Shaping an antibody against ArsD

A tyrosine sits in a loop of ArsD, just ahead of a helical stretch that mixes phenylalanines with lysines and glutamates. What does such a surface ask of an antibody? Our target is this arsenite efflux transporter metallochaperone, from an unclassified Fusobacterium, and our binder is an antibody Fv. Every structure and binding effect here is computed, not measured in a laboratory.

The target sequence: MKKISIFEPPLSNATGGCGVIVNPELLRITGIISALRNKGIEAERYNYVIDFKKFEENSIVKDFIEKNGVEKLPLVLVEDKIVKAGGYPTKEEILEWLGVSEEF

The starting design: VH: EVQLVQSGGGLVKPGGSLRLSCAASGITFSGYSVSWVRQAPGKGLEWVSVILFTGYTFYADSVKGRFTISRDNSKNTLYLQMNSLRAEDTAVYYCARNKLSKKSDDNRDYWGQGTLVTVSS VL: DIQMTQSPSSLSASVGDRVTITCRASQSVGDDVNWYQQKPGKAPKLLIYAADNLESGVPSRFSGSGSETEFTLTISSLHPDDFATYYCQQDRYAPSFTFGQGTKVEIK

Predicted complex (target, then binder):
Amino acid sequence: MKKISIFEPPLSNATGGCGVIVNPELLRITGIISALRNKGIEAERYNYVIDFKKFEENSIVKDFIEKNGVEKLPLVLVEDKIVKAGGYPTKEEILEWLGVSEEF
Amino acid sequence: EVQLVQSGGGLVKPGGSLRLSCAASGITFSGYSVSWVRQAPGKGLEWVSVILFTGYTFYADSVKGRFTISRDNSKNTLYLQMNSLRAEDTAVYYCARNKLSKKSDDNRDYWGQGTLVTVSS
Amino acid sequence: DIQMTQSPSSLSASVGDRVTITCRASQSVGDDVNWYQQKPGKAPKLLIYAADNLESGVPSRFSGSGSETEFTLTISSLHPDDFATYYCQQDRYAPSFTFGQGTKVEIK
Repeated sequence: MKKISIFEPPLSNATGGCGVIVNPELLRITGIISALRNKGIEAERYNYVIDFKKFEENSIVKDFIEKNGVEKLPLVLVEDKIVKAGGYPTKEEILEWLGVSEEF
Repeated sequence: EVQLVQSGGGLVKPGGSLRLSCAASGITFSGYSVSWVRQAPGKGLEWVSVILFTGYTFYADSVKGRFTISRDNSKNTLYLQMNSLRAEDTAVYYCARNKLSKKSDDNRDYWGQGTLVTVSS
Repeated sequence: DIQMTQSPSSLSASVGDRVTITCRASQSVGDDVNWYQQKPGKAPKLLIYAADNLESGVPSRFSGSGSETEFTLTISSLHPDDFATYYCQQDRYAPSFTFGQGTKVEIK
């Protein structure tokens, strides 16, 4: 079964906001990830500061950051392959990458 | 044969400064998180600072604003600049490149030999 | 900040005894707890990583267990070389790598 992982930049407020209005993009991706999980699809998000071990132990992600810098996050992986960098995926992109025809 | 060789310790008066160095051979610091950990005489281990593989730095509250961690990847060397030193900073300072969870082969736990810093009048 | 509290702070034991040391995190750290052994004048030595994984070269009498907030280091049969101070450490969150206060294991 295909797995999607999103490696997020240190400036993401999804995990560390003070209760102020969050970025709508982060709300959108939160909903998409939740819907994927409800379908039994392995979908993960990692914050670069909180989840630094996930970044460091993944050689693909580590090599990408060393070459391109954290400014090129978020980084999206499907089955250990980079499918997008510098932006969060759209629902349409995710459906295409995962080969899922059912809309959610 | 892996070595983390530390230097730069010694005796310094309160308010003074020291720079600790930790030079690695046989492993690389580039692409890894690297830390300073200290141990006051007769006390437990205290995490001091980390520089993540991405270059972001974090500090224990007790040293924020006084200590600066940095890394020179071309020299494979970790530094700790310690300013405004206080008596309570007296400790053996260790550098470490610690094992990541779930990696088993080429990512082992490495520590330097320790460097004594004594802050005394 | 995540506090790591070890129990006991010290214990006395004889060669051959089973020794158990516990560590409690102030909030969940998943399985991201390491155990270290330290002898006087030496750098800490990693024994257990990710709660229950034995580091290469560490004797099998050492084992770890637990998750979330409660963790245990067990020495099934104490050897003379095992008299040392033991530390738990969480490495899940930055500012990270908080250590427990240590447990000294002494000869009875």

Numbering runs sequentially along each chain, with no antibody scheme applied. Binder residues are marked VH or VL, and unmarked residues belong to the target. Each round mutates the current lead, initially the starting design, whose position on ArsD is uncertain.

Are F to N at VH position 53 and Y to I at VH position 56 tolerated together without loss of affinity? No, predicted affinity falls. CDR-H2 gives up two aromatic rings, but neither design docks reliably, so we cannot trace the loss to any contact.

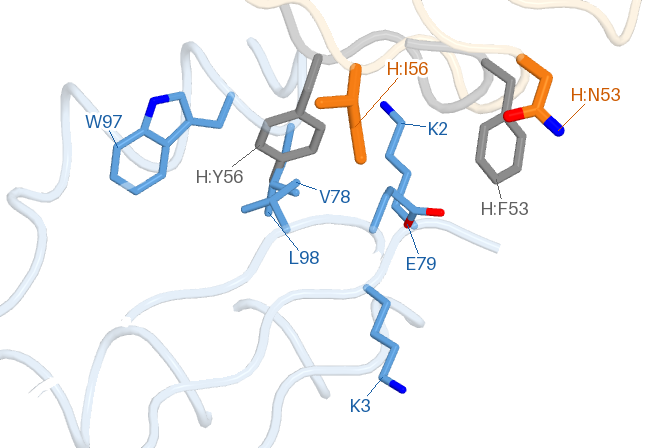
VH F to N at 53 and Y to I at 56, with the old binder laid onto the new pose, old side chains gray, new ones orange, and target residues including K2, E79 and W97 blue. Dashes in these pictures mark polar contacts in a single prediction; only those that persist from model to model count as bonds in the text.

What's the effect of S to G at VH position 101? Neutral, by prediction, so the lead stands. Glycine removes a hydroxyl and can loosen CDR-H3, but the binder's placement remains unsettled.

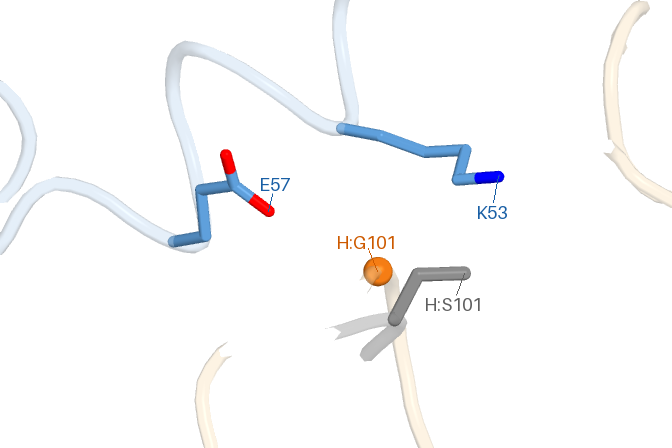
VH S to G at 101, with target K53 and E57.

In which direction does L to W at VH position 100 push binding? Nowhere; computed binding stays about level. A large aromatic side chain in CDR-H3 does not establish a clear binding mode, and the lead keeps its leucine.

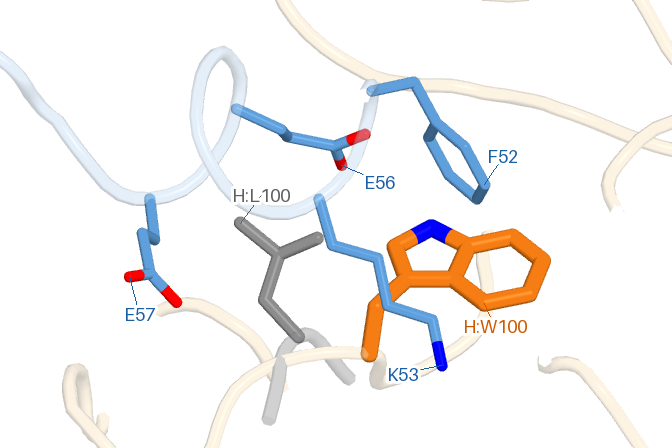
VH L to W at 100, with target F52, K53, E56 and E57.

Is D to P at VL position 32 tolerated? No, modelled affinity drops, and the aspartate stays. Proline removes a negative charge and constrains the CDR-L1 backbone, but without a dependable complex we cannot tell which matters.

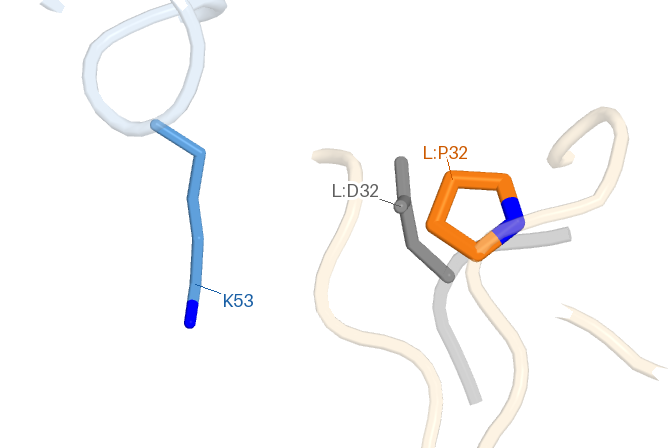
VL D to P at 32, with target K53.

What, is the effect of L to K at VH position 100 with A to F at VL position 94? Negative for predicted binding, so neither is kept. CDR-H3 gains a charge and CDR-L3 a bulky ring, and with the docking still uncertain, either could be responsible.

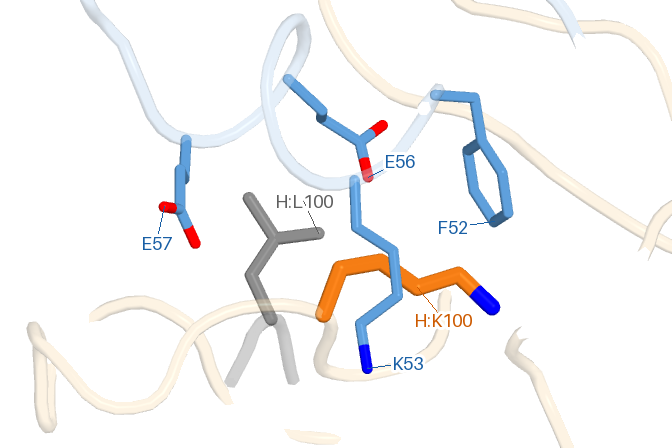
VH L to K at 100, with target F52, K53, E56 and E57.

Which way does T to A at VH position 54 push binding? Upward, in the prediction, and this becomes the current lead. We now have a credible complex, in which VH A54 of CDR-H2 rests against the loop tyrosine, Y48, and makes a backbone hydrogen bond with it. Trimming the branched threonine plausibly lets the two loops approach more closely.

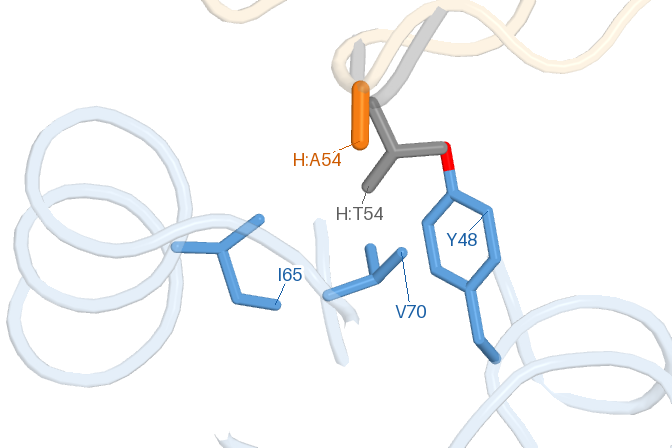
VH T to A at 54, with target Y48, I65 and V70.

Is P to D at VL position 95 tolerated without loss of affinity? Yes, and predicted affinity even improves greatly, so the mutation joins the lead. The proline in CDR-L3 has no lasting contact with the target, whereas the aspartate lies against V49. Elsewhere, VH F53 meets E66, VH S101 meets K53, and VL R92 hydrogen bonds to the backbone of I50. Backbone hydrogen bonds from VH S33 to E56 and from VH A54 to Y48 disappear. Valine offers a charge no partner, so the benefit may come from freeing the loop of proline and letting the interface resettle.

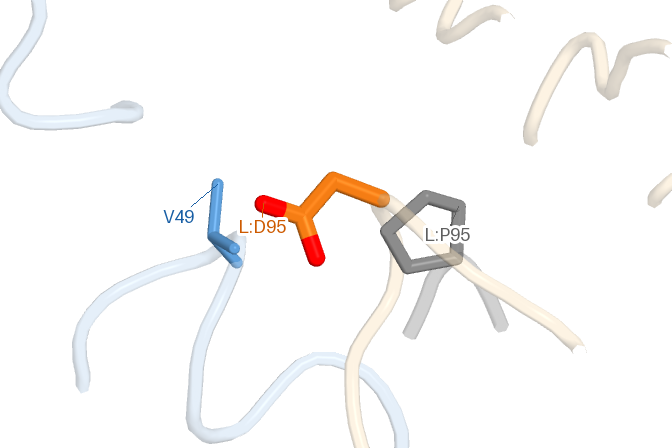
VL P to D at 95, with target V49.

What's the verdict on D to E at VL position 91? Negative for computed binding, so the lead is unchanged. This CDR-L3 aspartate holds the helical K53 through a salt bridge and a backbone hydrogen bond, while glutamate only grazes F52 and K53. The charge is the same, which suggests that one extra methylene spoils the geometry.

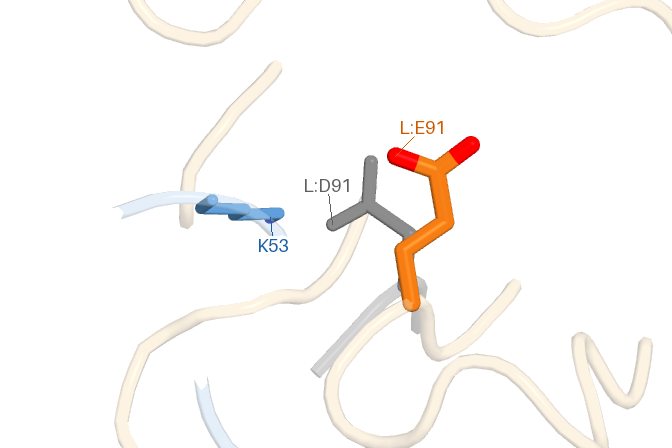
VL D to E at 91, with target K53.

In which direction do Y to T at VH position 56 and S to R at VH position 101 push binding? Steeply downward, by prediction, and both are discarded. VH Y56 spreads across P10, Y48 and V70 in the target's loops, whereas threonine reaches only Y48, though it adds a hydrogen bond there. VH S101 leans on K53 and hydrogen bonds to E56; arginine gives that up and brings a positive charge near K53. A new contact between VH L52 and F52 does not compensate, and we cannot divide the loss between the mutations.

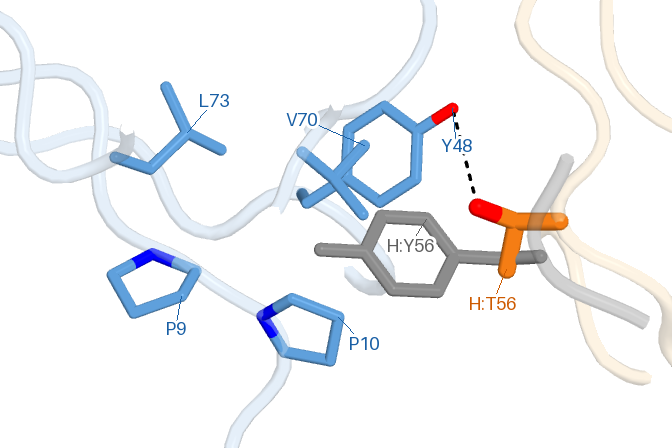
VH Y to T at 56, with target residues including P10, Y48 and V70.

Is D to Y at VL position 91 tolerated? No, expected affinity falls, and the lead stands. Tyrosine merely brushes F52 and K53, losing the salt bridge and backbone hydrogen bond. VL R92 also lets go of I50 and sits near the like charge of K53, while VH S101 loses touch with that lysine. Taken with the glutamate result, this points to a need for both negative charge and short reach.

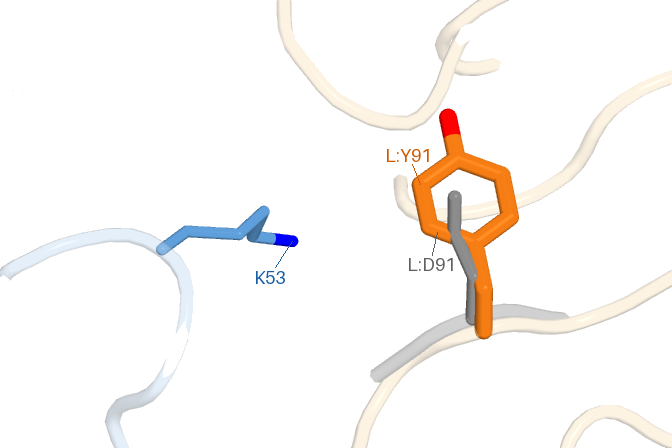
VL D to Y at 91, with target K53.

What's the effect, of S to D at VH position 33 with F to W at VL position 97? Positive for predicted binding, and both enter the lead. In CDR-H1, a serine hydrogen bond to E56 gives way to an aspartate beside that same acid, which looks unfavorable. In CDR-L3, tryptophan sits against F52, as phenylalanine does. Perhaps the broader ring outweighs the repulsion, but the contacts do not explain the gain, and neither mutation is tested alone.

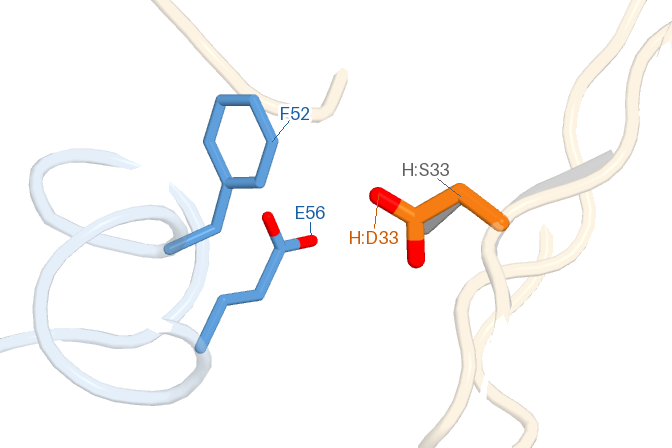
VH S to D at 33, with target F52 and E56.

Which way do G to L at VH position 31 and R to W at VL position 92 move binding? Far downward in the computation, so neither is kept. The CDR-H1 leucine retains glycine's backbone hydrogen bond to K62 and adds contact with E66. Tryptophan loses arginine's bond to the I50 backbone and only skims V49, I50 and F52. VH L52 gains F52, but VH S101 parts from K53 and loses its hydrogen bonds to E56. The added hydrophobic bulk seems a poor trade for these polar links.

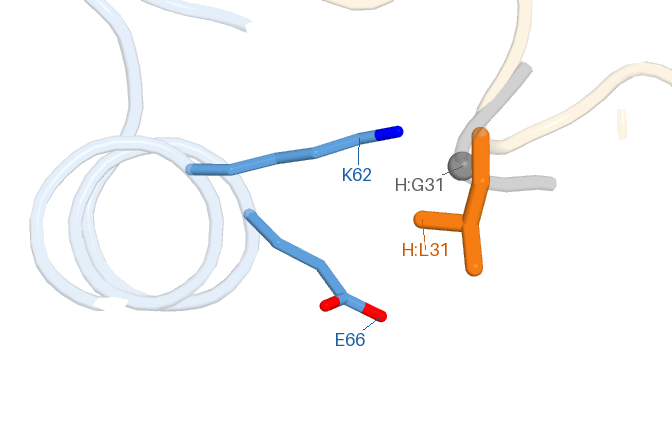
VH G to L at 31, with target K62 and E66.

Are F to V at VH position 53 and F to H at VH position 58 tolerated? No, predicted affinity drops sharply, and the lead keeps both phenylalanines. VH F53 nestles among F55, E56, K62, I65 and E66 on the target's helices, and the smaller valine misses the hydrophobic members, F55 and I65. VH F58 touches V49, whereas histidine finds no stable partner. The hydrogen bonds from VH S101 to E56 go too. Lost hydrophobic packing at either position, or both, is a likely cause.

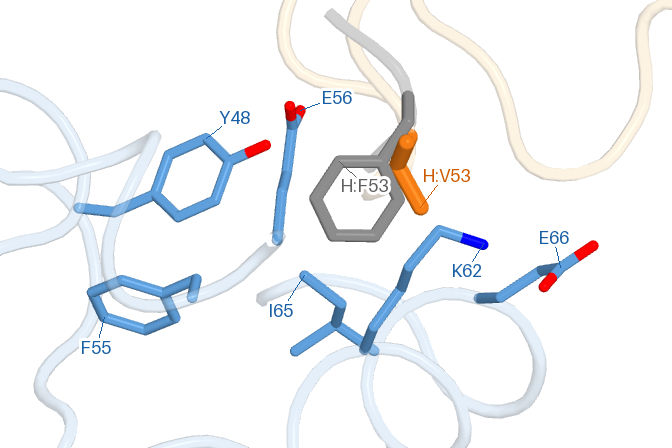
VH F to V at 53, with target residues including F55, E56, K62, I65 and E66.

What does A to P at VH position 54 do for binding? Nothing; the prediction is about neutral, and alanine stays. Proline keeps the contact with Y48 and extends to I65 and V70, but neighboring VH F53 loses F55. The gain and loss may simply cancel.

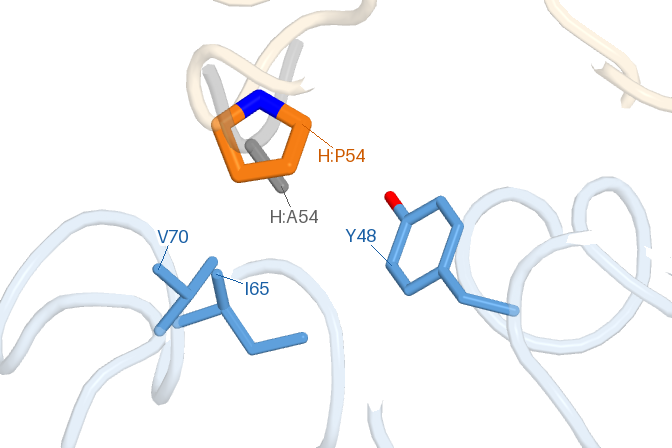
VH A to P at 54, with target Y48, I65 and V70.

In which direction do Y to A at VH position 56 and W to R at VL position 97 push binding? Strongly downward, as modelled, leaving the lead unchanged. Alanine scarcely reaches Y48 and abandons P10 and V70, while arginine has little of tryptophan's contact with F52. VH G31 gains a backbone hydrogen bond to E66 and VH A54 trades Y48 for I65, but VH F53 loses F55 and VH S101 loses its backbone bond to E56. Either missing ring could account for much of the damage.

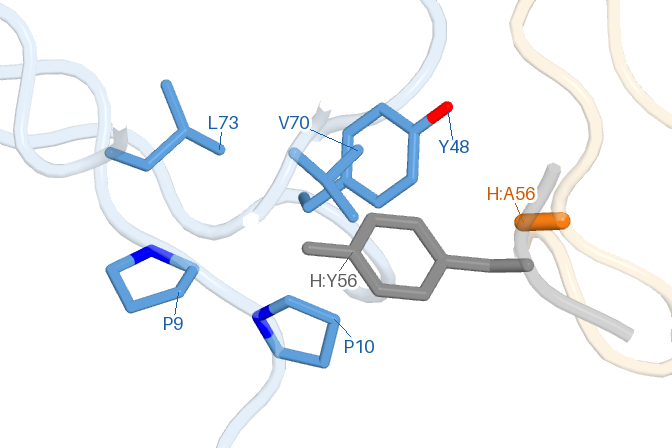
VH Y to A at 56, with target residues including P10, Y48 and V70.

Are F to R at VH position 53 and D to G at VL position 91 tolerated? No, the predicted loss of affinity is large, and both are dropped. Of phenylalanine's partners, arginine keeps only K62, whose charge it shares. Glycine loses the salt bridge and backbone bond to K53 and hardly meets F52. The binder shifts on the target, breaking the VH G31 bond to K62 and separating VH L100 from E56 and VH S101 from K53. Two anchors appear to fail at once.

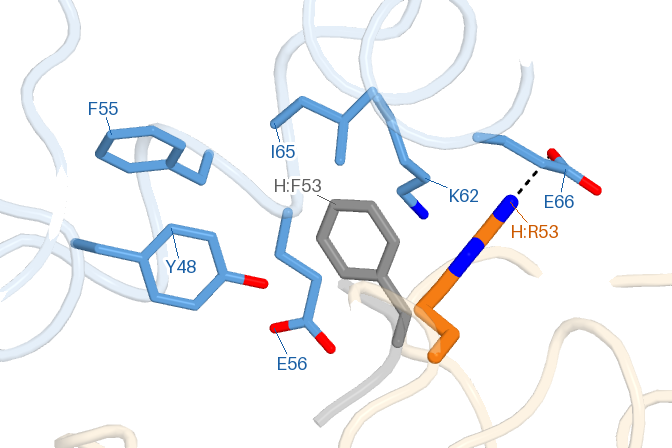
VH F to R at 53, with target residues including F55, E56, K62, I65 and E66.

So which design comes out best? It is the lead carrying S to D at VH position 33, T to A at VH position 54, P to D at VL position 95 and F to W at VL position 97. It is predicted to bind far better than the start, through a confidently modelled interface.

Its sequence: VH: EVQLVQSGGGLVKPGGSLRLSCAASGITFSGYDVSWVRQAPGKGLEWVSVILFAGYTFYADSVKGRFTISRDNSKNTLYLQMNSLRAEDTAVYYCARNKLSKKSDDNRDYWGQGTLVTVSS VL: DIQMTQSPSSLSASVGDRVTITCRASQSVGDDVNWYQQKPGKAPKLLIYAADNLESGVPSRFSGSGSETEFTLTISSLHPDDFATYYCQQDRYADSWTFGQGTKVEIK

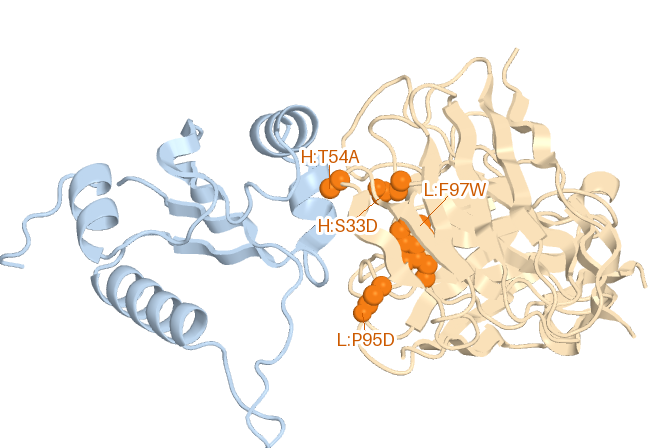
The whole final complex, with the target pale blue, the binder pale orange and side chains that differ from the start as orange spheres.

What, then, does ArsD want from a binder? The predictions favor aromatic side chains over its hydrophobic patches: VH F53 against F55 and I65, VH Y56 across P10, Y48 and V70, VH F58 on V49, and VL W97 on F52, though the evidence for each comes from paired mutations. They favor a compact residue at VH position 54, where alanine and proline fare alike, and aspartate over proline at VL position 95.

Around that packing, they favor closely fitted polar contacts. K53 takes salt bridges from VL D32 and VL D91, and at the latter even glutamate falls short. The small VH S101 hydrogen bonds to E56, and VL R92 to the backbone of I50. VH D33 comes along in a successful pair, which is no reason to seek like charges. For predicted binding, avoid stripping the aromatic rings, trading hydrogen bonds for bulk, or placing positive charge beside K53 or K62.